Student: The target is a gamma-butyrobetaine hydroxylase-like N-terminal domain-containing protein from a Chloroflexota bacterium: MAVIEVDIRENGIRLVWSDSEDTMLDHRFLRLSCGCAHCVEELTNKKLLDPDSVPQDIKAEDFLFVGRYAVQFLWSDGHYTGIYPFDILRELSNTNQN

The starting design is a 79-residue minibinder: RRRYERLFKFYIKNLRRNIEEGGDRGAIREVLRKLRKVLRSSREFRREFRRFARELRRAGDEEIIDEIQELVREFAREQ

The predicted pose of the binder on its target:
Amino acid sequence: MAVIEVDIRENGIRLVWSDSEDTMLDHRFLRLSCGCAHCVEELTNKKLLDPDSVPQDIKAEDFLFVGRYAVQFLWSDGHYTGIYPFDILRELSNTNQN
Amino acid sequence: RRRYERLFKFYIKNLRRNIEEGGDRGAIREVLRKLRKVLRSSREFRREFRRFARELRRAGDEEIIDEIQELVREFAREQ
């Protein structure tokens, strides 16, 4: 299952999937879900990212694909190291209904 | 200007990762397409991109390196 289109909107991030499903993810929810080494400890999977350090008005500013398996986002707080595999994005879409 | 600095760093990081992971041509061409706007905005970004391109000659796929060098040459002509 692959993301074929990403559309960053003021109210969220729209993902279009290869099965024609269309999902919307909240900006802040997605930012707080980052799994990079700065946000999650590799050995323990302990969350390193303090939610209070992420602005309430955080927005994705741009995106790029990584290979054929993931999306990377640039965030308005300057964070850009987060890579979101498509299967993780699908799980997050099922959890977040907005 | 500050936005372009963030975009430049983001695009270079993504470009490097895609090259290191096997050089998916679609992903690489898309980031190069976006990078053109940033390179047009400042001589400093063009200079930094040229430096990045030199570093890659030692490690990259020849076809991908040729595409990157063509972009370097394009902006050298614009001065």

Where do they meet?

Tutor: The binder's first two helices and their connecting loop cover target strands and loops from Glu61 to Ile83. This surface mixes hydrophobic Leu64, Leu74 and Tyr80 with acidic Glu61 and Asp62 and exposed backbone at Phe65 and Gly67. All structures and binding outcomes here are computed predictions, not measurements.

Student: What does N18E/D24E do? Binder Asn18 hydrogen-bonds to the target backbone at Phe65 and Gly67, while binder Asp24 touches Gly67 and forms a salt bridge with Arg68.

Tutor: Predicted affinity falls. Both glutamates only graze the target, and binder Asn14 loses its hydrogen bonds too. The thinner polar network may be responsible.

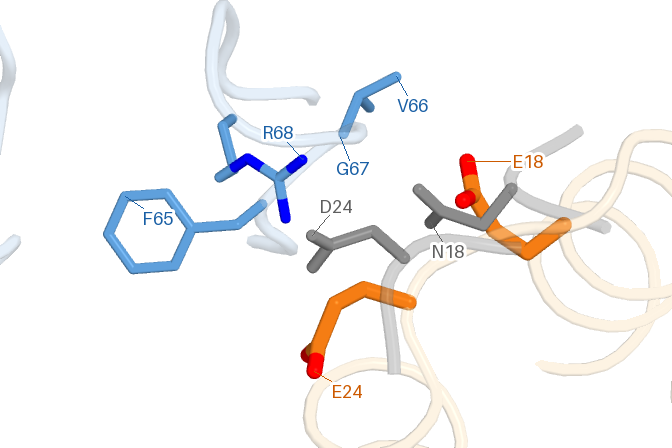
N18E/D24E near target Phe65, Gly67 and Arg68, with old side chains gray, new ones orange and target residues blue. Here and below, any dashes link polar atoms that lie close in one sampled model; the text goes by what most predictions agree on, which may be fewer bonds.

Student: And N14G/D24P/V31T/A59Y? Binder Asn14 hydrogen-bonds to target Gln72 and the Phe65 backbone and, like Val31, touches Leu64. Asp24 pairs with target Arg68, and Ala59 is off the interface.

Tutor: This is predicted to weaken binding. Pro24 and Thr31 stay in contact, but Gly14 makes neither hydrogen bond. Glycine also destabilizes helices, so it is the likeliest cause, though it isn't isolated.

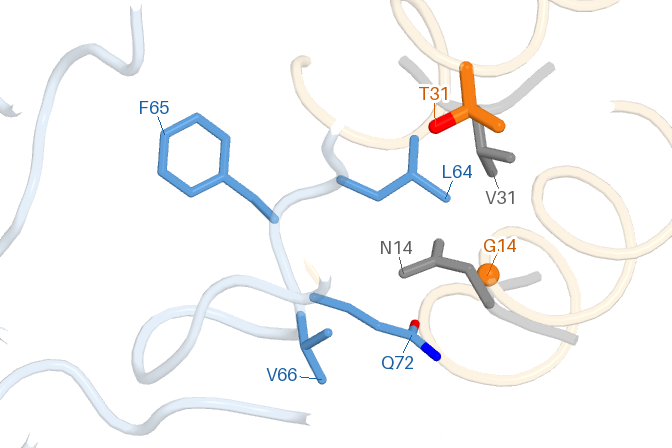
N14G and V31T beside target Leu64, Phe65 and Gln72.

Student: What about K9V, where the binder's lysine only brushes target Tyr80?

Tutor: Predicted affinity rises, making this the best design so far. Val9 settles against Tyr80, whose ring probably suits a compact hydrophobic neighbor better than a flexible, charged one.

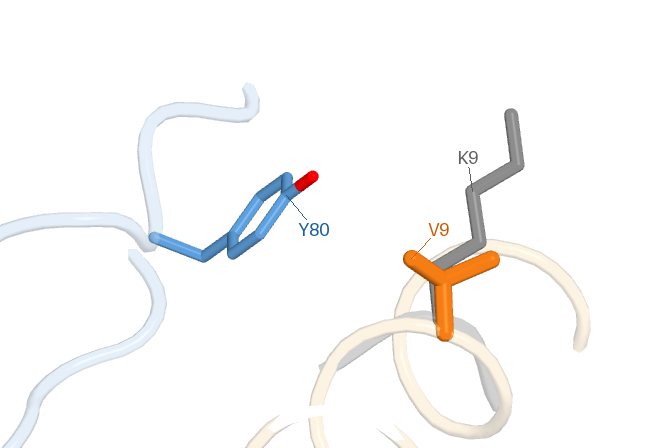
K9V beside target Tyr80.

Student: Keeping Val9, how does L7F/F10S/R17K/N18Y fare? Binder Leu7 touches target Asp62 and Leu74, and Phe10 nestles among Asp62, Phe63, Leu64, Gln72, Phe73, Leu74 and Tyr80. Arg17 reaches target Val66 and Ile83, and Asn18 bonds to the backbone.

Tutor: Predicted affinity decreases sharply. The binder shifts, with Phe7 occupying Phe10's former patch. Ser10 retains only target Gln72 and Tyr80, Lys17 loses contact, and Tyr18 lacks the backbone bonds. Apparently a ring supplied from elsewhere cannot make up for all that.

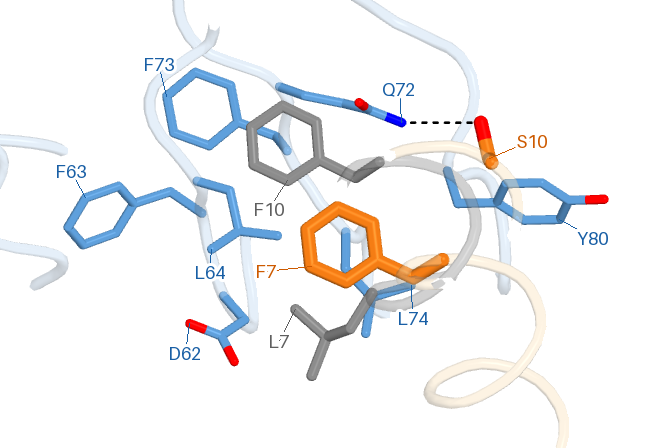
L7F and F10S near target Leu64, Leu74 and Tyr80, with the old binder laid onto the new pose.

Student: What if D24P comes alone? The binder's aspartate lies against target Gly67 and Arg68, with a salt bridge to the latter.

Tutor: Predicted affinity holds about level, and the change is not kept. Pro24 touches both residues without the charge, suggesting that the salt bridge is dispensable.

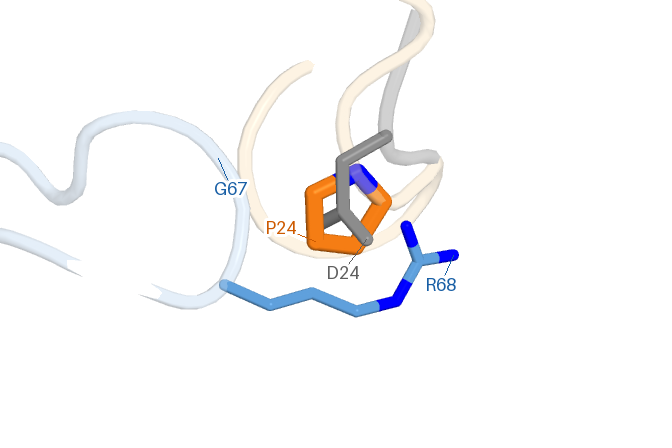
D24P beside target Gly67 and Arg68.

Student: And R1S/D24P/V31T/A59E? Binder Asp24 still pairs with target Arg68, Val31 touches target Leu64, and Arg1 and Ala59 have no lasting partners.

Tutor: The combination is predicted to strengthen binding and becomes the best design so far. Pro24 and Thr31 touch the same residues as their predecessors, while Ser1 and Glu59 stay clear. The contacts don't explain the gain, and no single change can be credited.

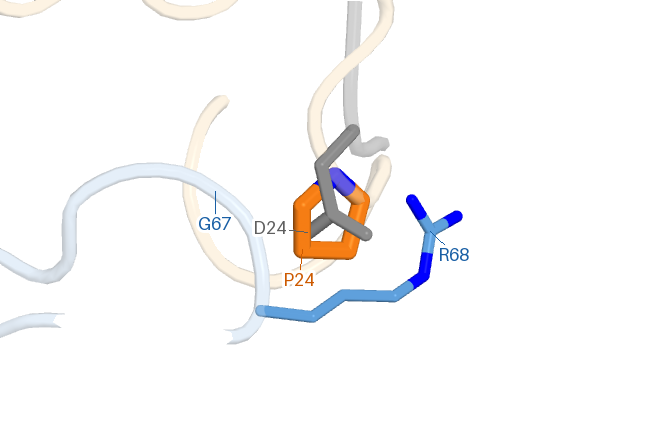
D24P against target Gly67 and Arg68.

Student: From that design, what does R17L/N18M do? Binder Arg17 rests on target Val66 and Ile83, and Asn18 bonds to the Phe65 and Gly67 backbone.

Tutor: Predicted affinity decreases. Leu17 hardly reaches its partners, and Met18 touches target Val66 and Gly67 without hydrogen bonds. Exposed backbone likely prefers a polar partner, although the shorter side chain at 17 may also matter.

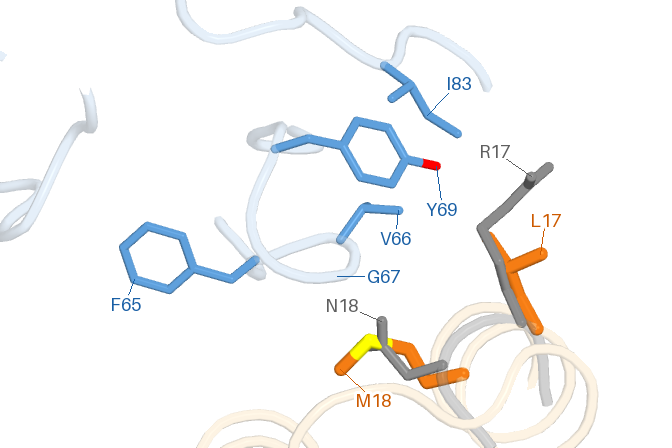
R17L/N18M near target Phe65, Val66, Gly67 and Ile83.

Student: How about L7I/F10Y/E21D/K34R? Binder Leu7 touches target Leu74, Phe10 fills its patch, and Glu21 hydrogen-bonds to target Tyr69. Lys34 engages target Asp62 and the Phe63 backbone.

Tutor: Predicted affinity falls steeply. Ile7 only skims Leu74, but Asp21 and Arg34 preserve the polar links, and Tyr10 even adds hydrogen bonds to the target backbone at Leu64 and Gln72. Burying its hydroxyl may be costly, but the contacts don't account for so large a drop.

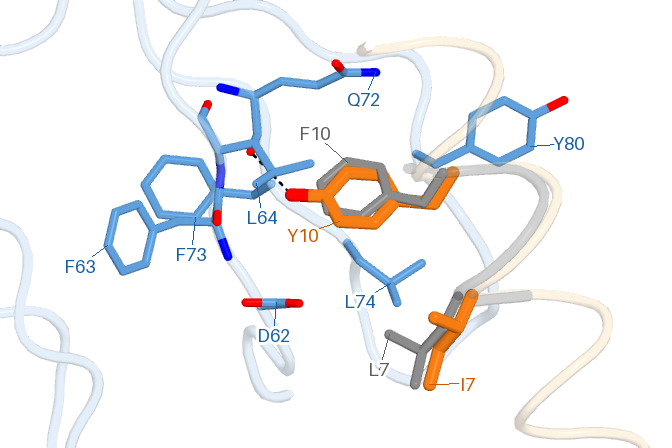
F10Y and L7I among target Leu64, Gln72, Leu74 and Tyr80.

Student: And R3L/L7F/Y11K/K13F? Binder Arg3 pairs with target Glu61, Leu7 touches Leu74, Tyr11 hydrogen-bonds to Asp62 and covers Leu64, and Lys13 meets Tyr80.

Tutor: These are predicted to weaken binding greatly. Phe7 keeps target Leu74, and Phe13 spreads over Gln72, Tyr80 and Thr81. Lys11 forms a salt bridge with Asp62 but leaves Leu64, and Leu3 loses Glu61. Those losses may outweigh the added aromatic contact.

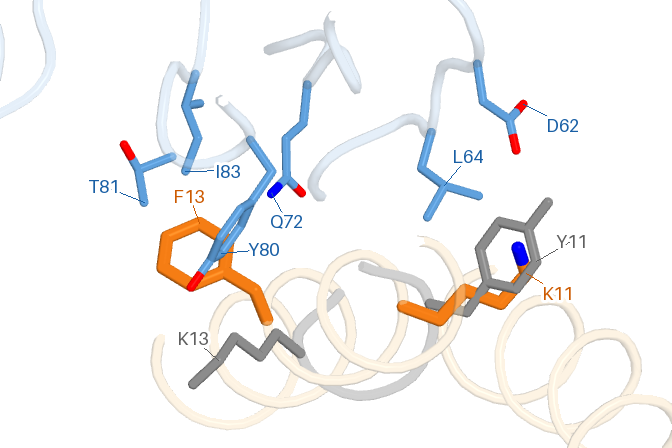
K13F and Y11K near target Asp62, Leu64, Gln72 and Tyr80.

Student: What happens with K13A/I19V/G23A/E70R? Binder Lys13 touches target Tyr80, and Gly23 grazes Gly67 and Arg68. The binder's Ile19 and Glu70 are off the interface.

Tutor: Predicted affinity is essentially unchanged, so none is kept. Ala13 still reaches Tyr80, suggesting that a methyl group suffices there, and the other new residues add little or no contact.

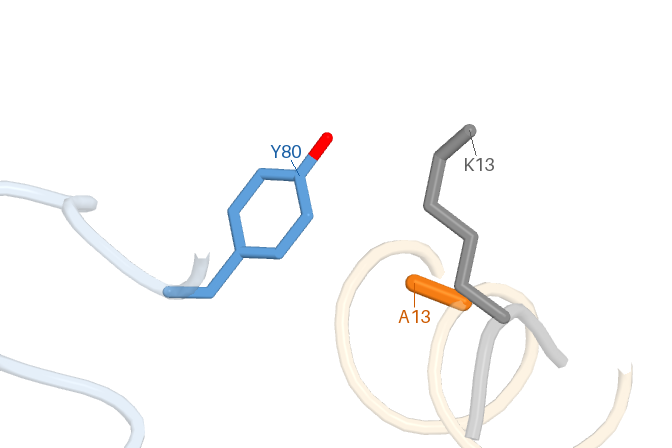
K13A beside target Tyr80.

Student: And F10M/K13W/N18R/G23E? Binder Phe10 sits in its patch, Lys13 on target Tyr80, Asn18 at the Phe65 and Gly67 backbone, and Gly23 loosely by Gly67 and Arg68.

Tutor: Predicted affinity falls a long way. Met10 retains most of the patch, Trp13 extends to target Ile83, and Glu23 takes over the Gly67 bond that Arg18 lacks. However, binder Pro24 loses its contacts. Added bulk may disturb the fit, and flexible methionine may replace a flat ring poorly.

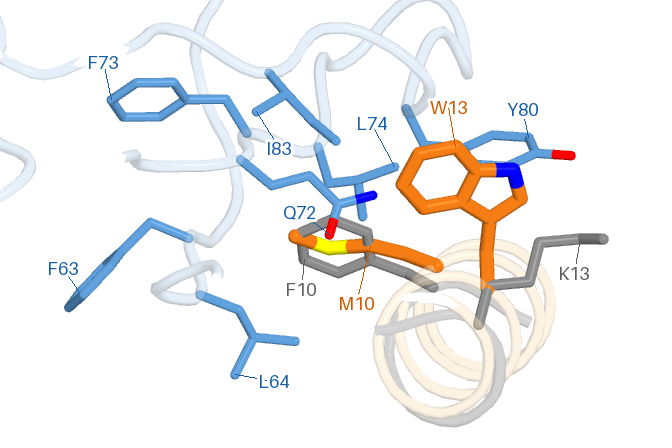
F10M and K13W near target Leu64, Leu74, Tyr80 and Ile83.

Student: What of Q69E, at a glutamine in the binder's fourth helix that doesn't touch the target?

Tutor: Predicted affinity stays much the same, and the change is dropped. The glutamate also has no target partner, so its charge probably matters little.

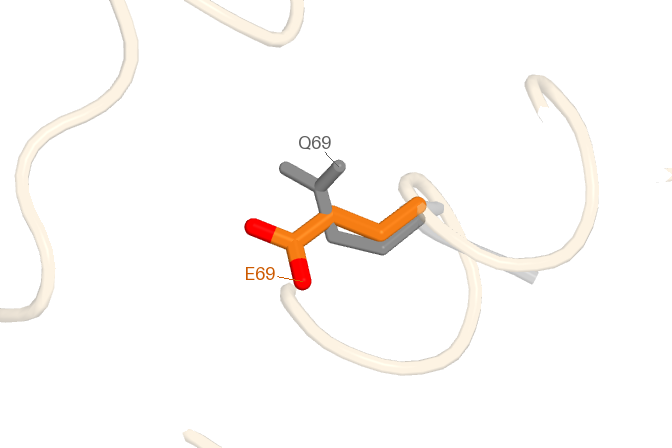
Q69E on the binder, with no target residue close enough to draw.

Student: How does K13A/A27N do? Binder Lys13 touches target Tyr80, and Ala27, in the second helix, just brushes target Phe65.

Tutor: Predicted affinity increases, giving a new best design so far. Ala13 keeps Tyr80, while Asn27 lies against Phe65 and hydrogen-bonds to the Gly67 backbone. Binder Glu21 and Lys34 also gain contact with target Tyr69 and Leu64, respectively. Asn27's amide is a plausible cause, since K13A appeared in a neutral design, but it isn't tested alone.

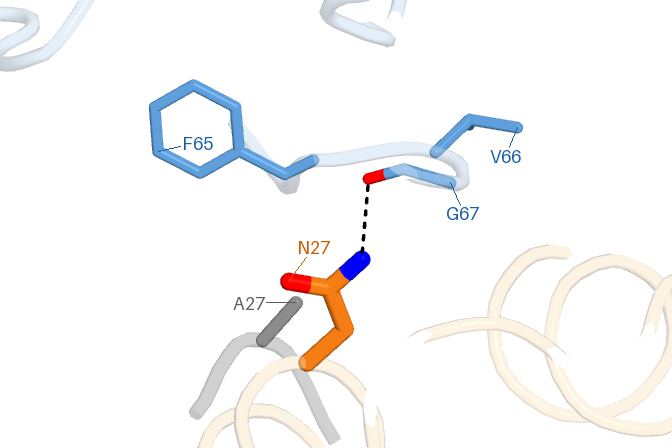
A27N beside target Phe65, Val66 and Gly67.

Student: With those kept, what about N18E/P24E? Binder Asn18 bonds to the target's Phe65 and Gly67 backbone, and Pro24 rests on Gly67 and Arg68.

Tutor: Predicted affinity hardly moves, so neither is adopted. Glu18 touches target Val66 and bonds to Gly67, and Glu24 keeps the loop contacts, though binder Glu21 leaves Tyr69. The same glutamates did worse in the starting design, so their effect seems to depend on their surroundings, perhaps including Asn27.

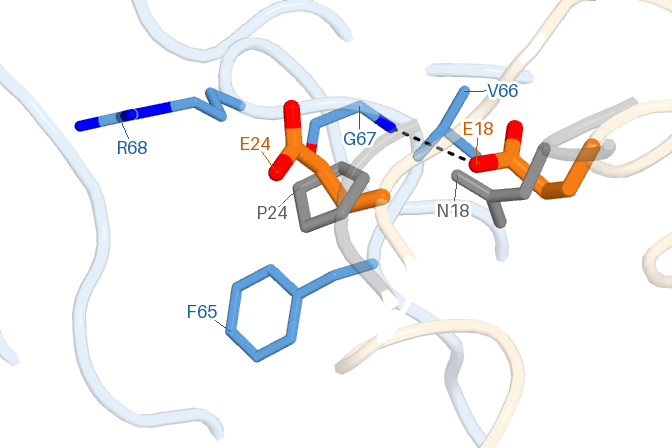
N18E/P24E near target Phe65, Gly67 and Arg68.

Student: And E44R/R58P? Neither binder residue, in the third helix and a loop, contacts the target.

Tutor: There is no clear change in predicted affinity, and the pair is set aside. Both replacements stay off the interface, which likely explains the tolerance.

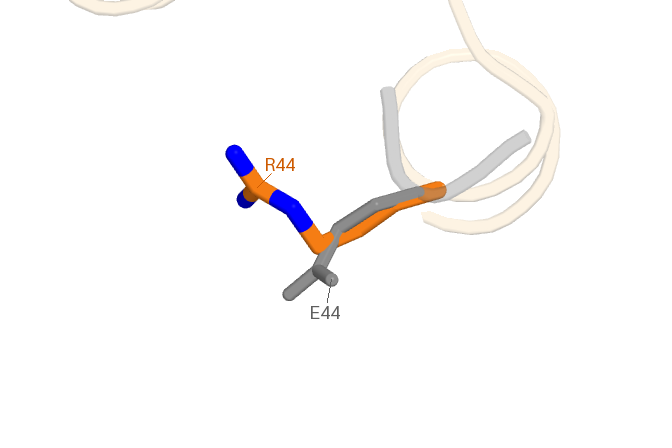
E44R on the binder, with no target residue near enough to show.

Student: What does E48Q do, at another third-helix glutamate without a target partner?

Tutor: It leaves predicted affinity about where it was and isn't kept. Binder Gln48 makes no lasting contact either.

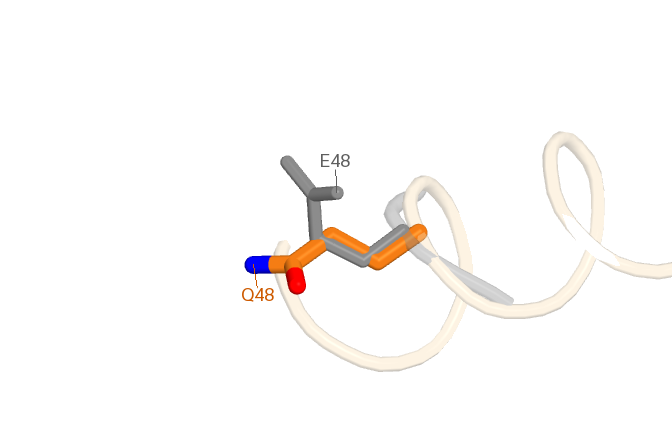
E48Q on the binder, too far from target residues for any to be drawn.

Student: And I28V/E67A? The binder's Ile28 and Glu67 both lie outside the interface.

Tutor: Predicted affinity is again similar, and the best design so far stands. Neither smaller side chain engages the target, even though position 28 adjoins Asn27.

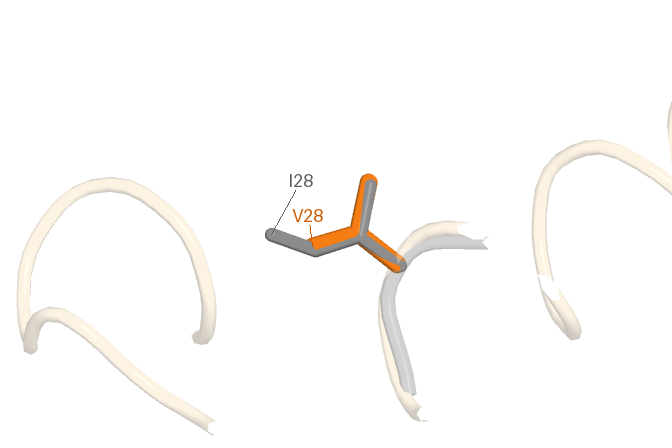
I28V on the binder, with no target residue within drawing range.

Student: What about L7I/F10N? Binder Leu7 touches target Leu74, and Phe10 spans the patch from Leu64 to Tyr80.

Tutor: This is predicted to weaken binding severely. Ile7 keeps Leu74, but Asn10 only bonds to target Gln72 and touches Tyr80, and binder Val9 and Ala13 lose Tyr80. A small polar residue probably leaves the hydrophobic patch underfilled, though isoleucine may contribute.

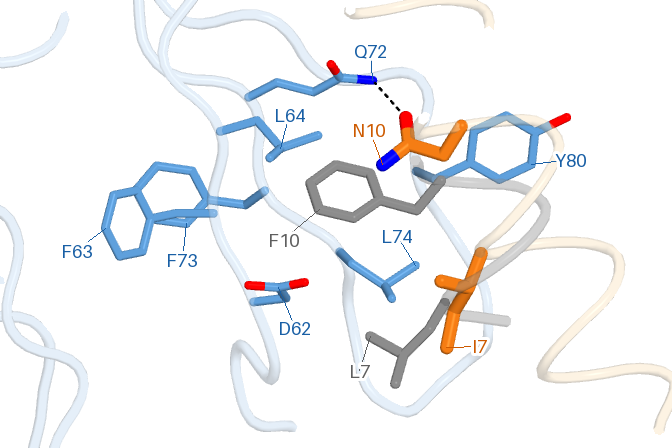
F10N and L7I among target Leu64, Gln72, Leu74 and Tyr80.

Student: And R3F/R6Y/F10S/R17K? Binder Arg3 and Arg6 form salt bridges with target Glu61, Arg6 also touches Leu74, Phe10 fills its patch, and Arg17 meets target Ile83.

Tutor: Predicted affinity decreases greatly. Phe3 touches Glu61, Tyr6 bonds to the target backbone at Trp75 and His79, and Lys17 reaches Val66 and Ile83. But both salt bridges vanish and Ser10 keeps only Leu74 and Tyr80, losses the new contacts apparently cannot repay.

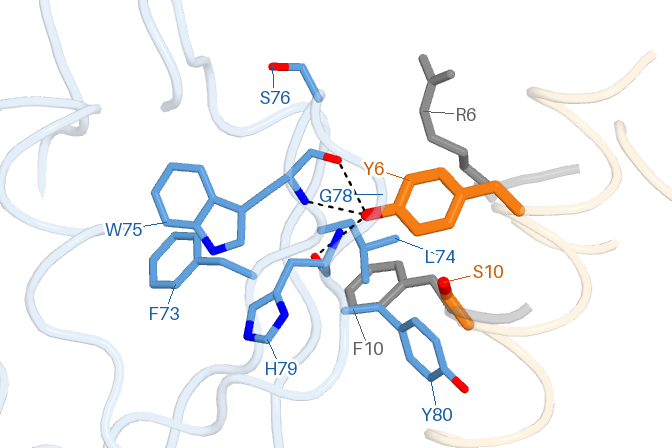
F10S and R6Y near target Leu74, Trp75, His79 and Tyr80.

Student: Which design is best overall?

Tutor: The one carrying R1S/K9V/K13A/D24P/A27N/V31T/A59E. Its modelled interface is confident, and its predicted affinity is far above the starting design's: SRRYERLFVFYIANLRRNIEEGGPRGNIRETLRKLRKVLRSSREFRREFRRFARELRREGDEEIIDEIQELVREFAREQ

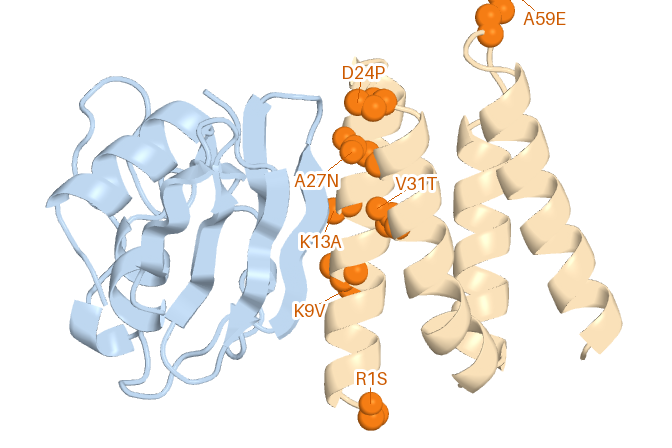
The final complex, with the target pale blue, the binder pale orange and side chains that differ from the start as orange spheres.

Student: So what does this target want from a binder?

Tutor: The predictions favor phenylalanine at binder position 10, amid target Leu64, Phe73, Leu74 and Tyr80. Every design replacing it fares far worse, though always alongside other changes. The same holds for neighboring Leu7. Beside target Tyr80, they favor compact Val9 and accept small Ala13.

Along the target's exposed Phe65 and Gly67 backbone, they favor hydrogen-bonding amides at binder positions 14, 18 and 27, with glutamate sometimes tolerated at 18. The best design also meets the target's acidic Glu61 and Asp62 with Arg3, Arg6 and Lys34, and covers Leu64 with Tyr11 and Thr31. Position 24 needs no charge.

The predictions argue against shrinking Phe10 or making it polar, stripping away the backbone hydrogen bonds, or trading established contacts for bulky aromatics at 3, 6 or 13. More contacts do not reliably raise predicted affinity, and designs that change only residues away from the interface make little difference.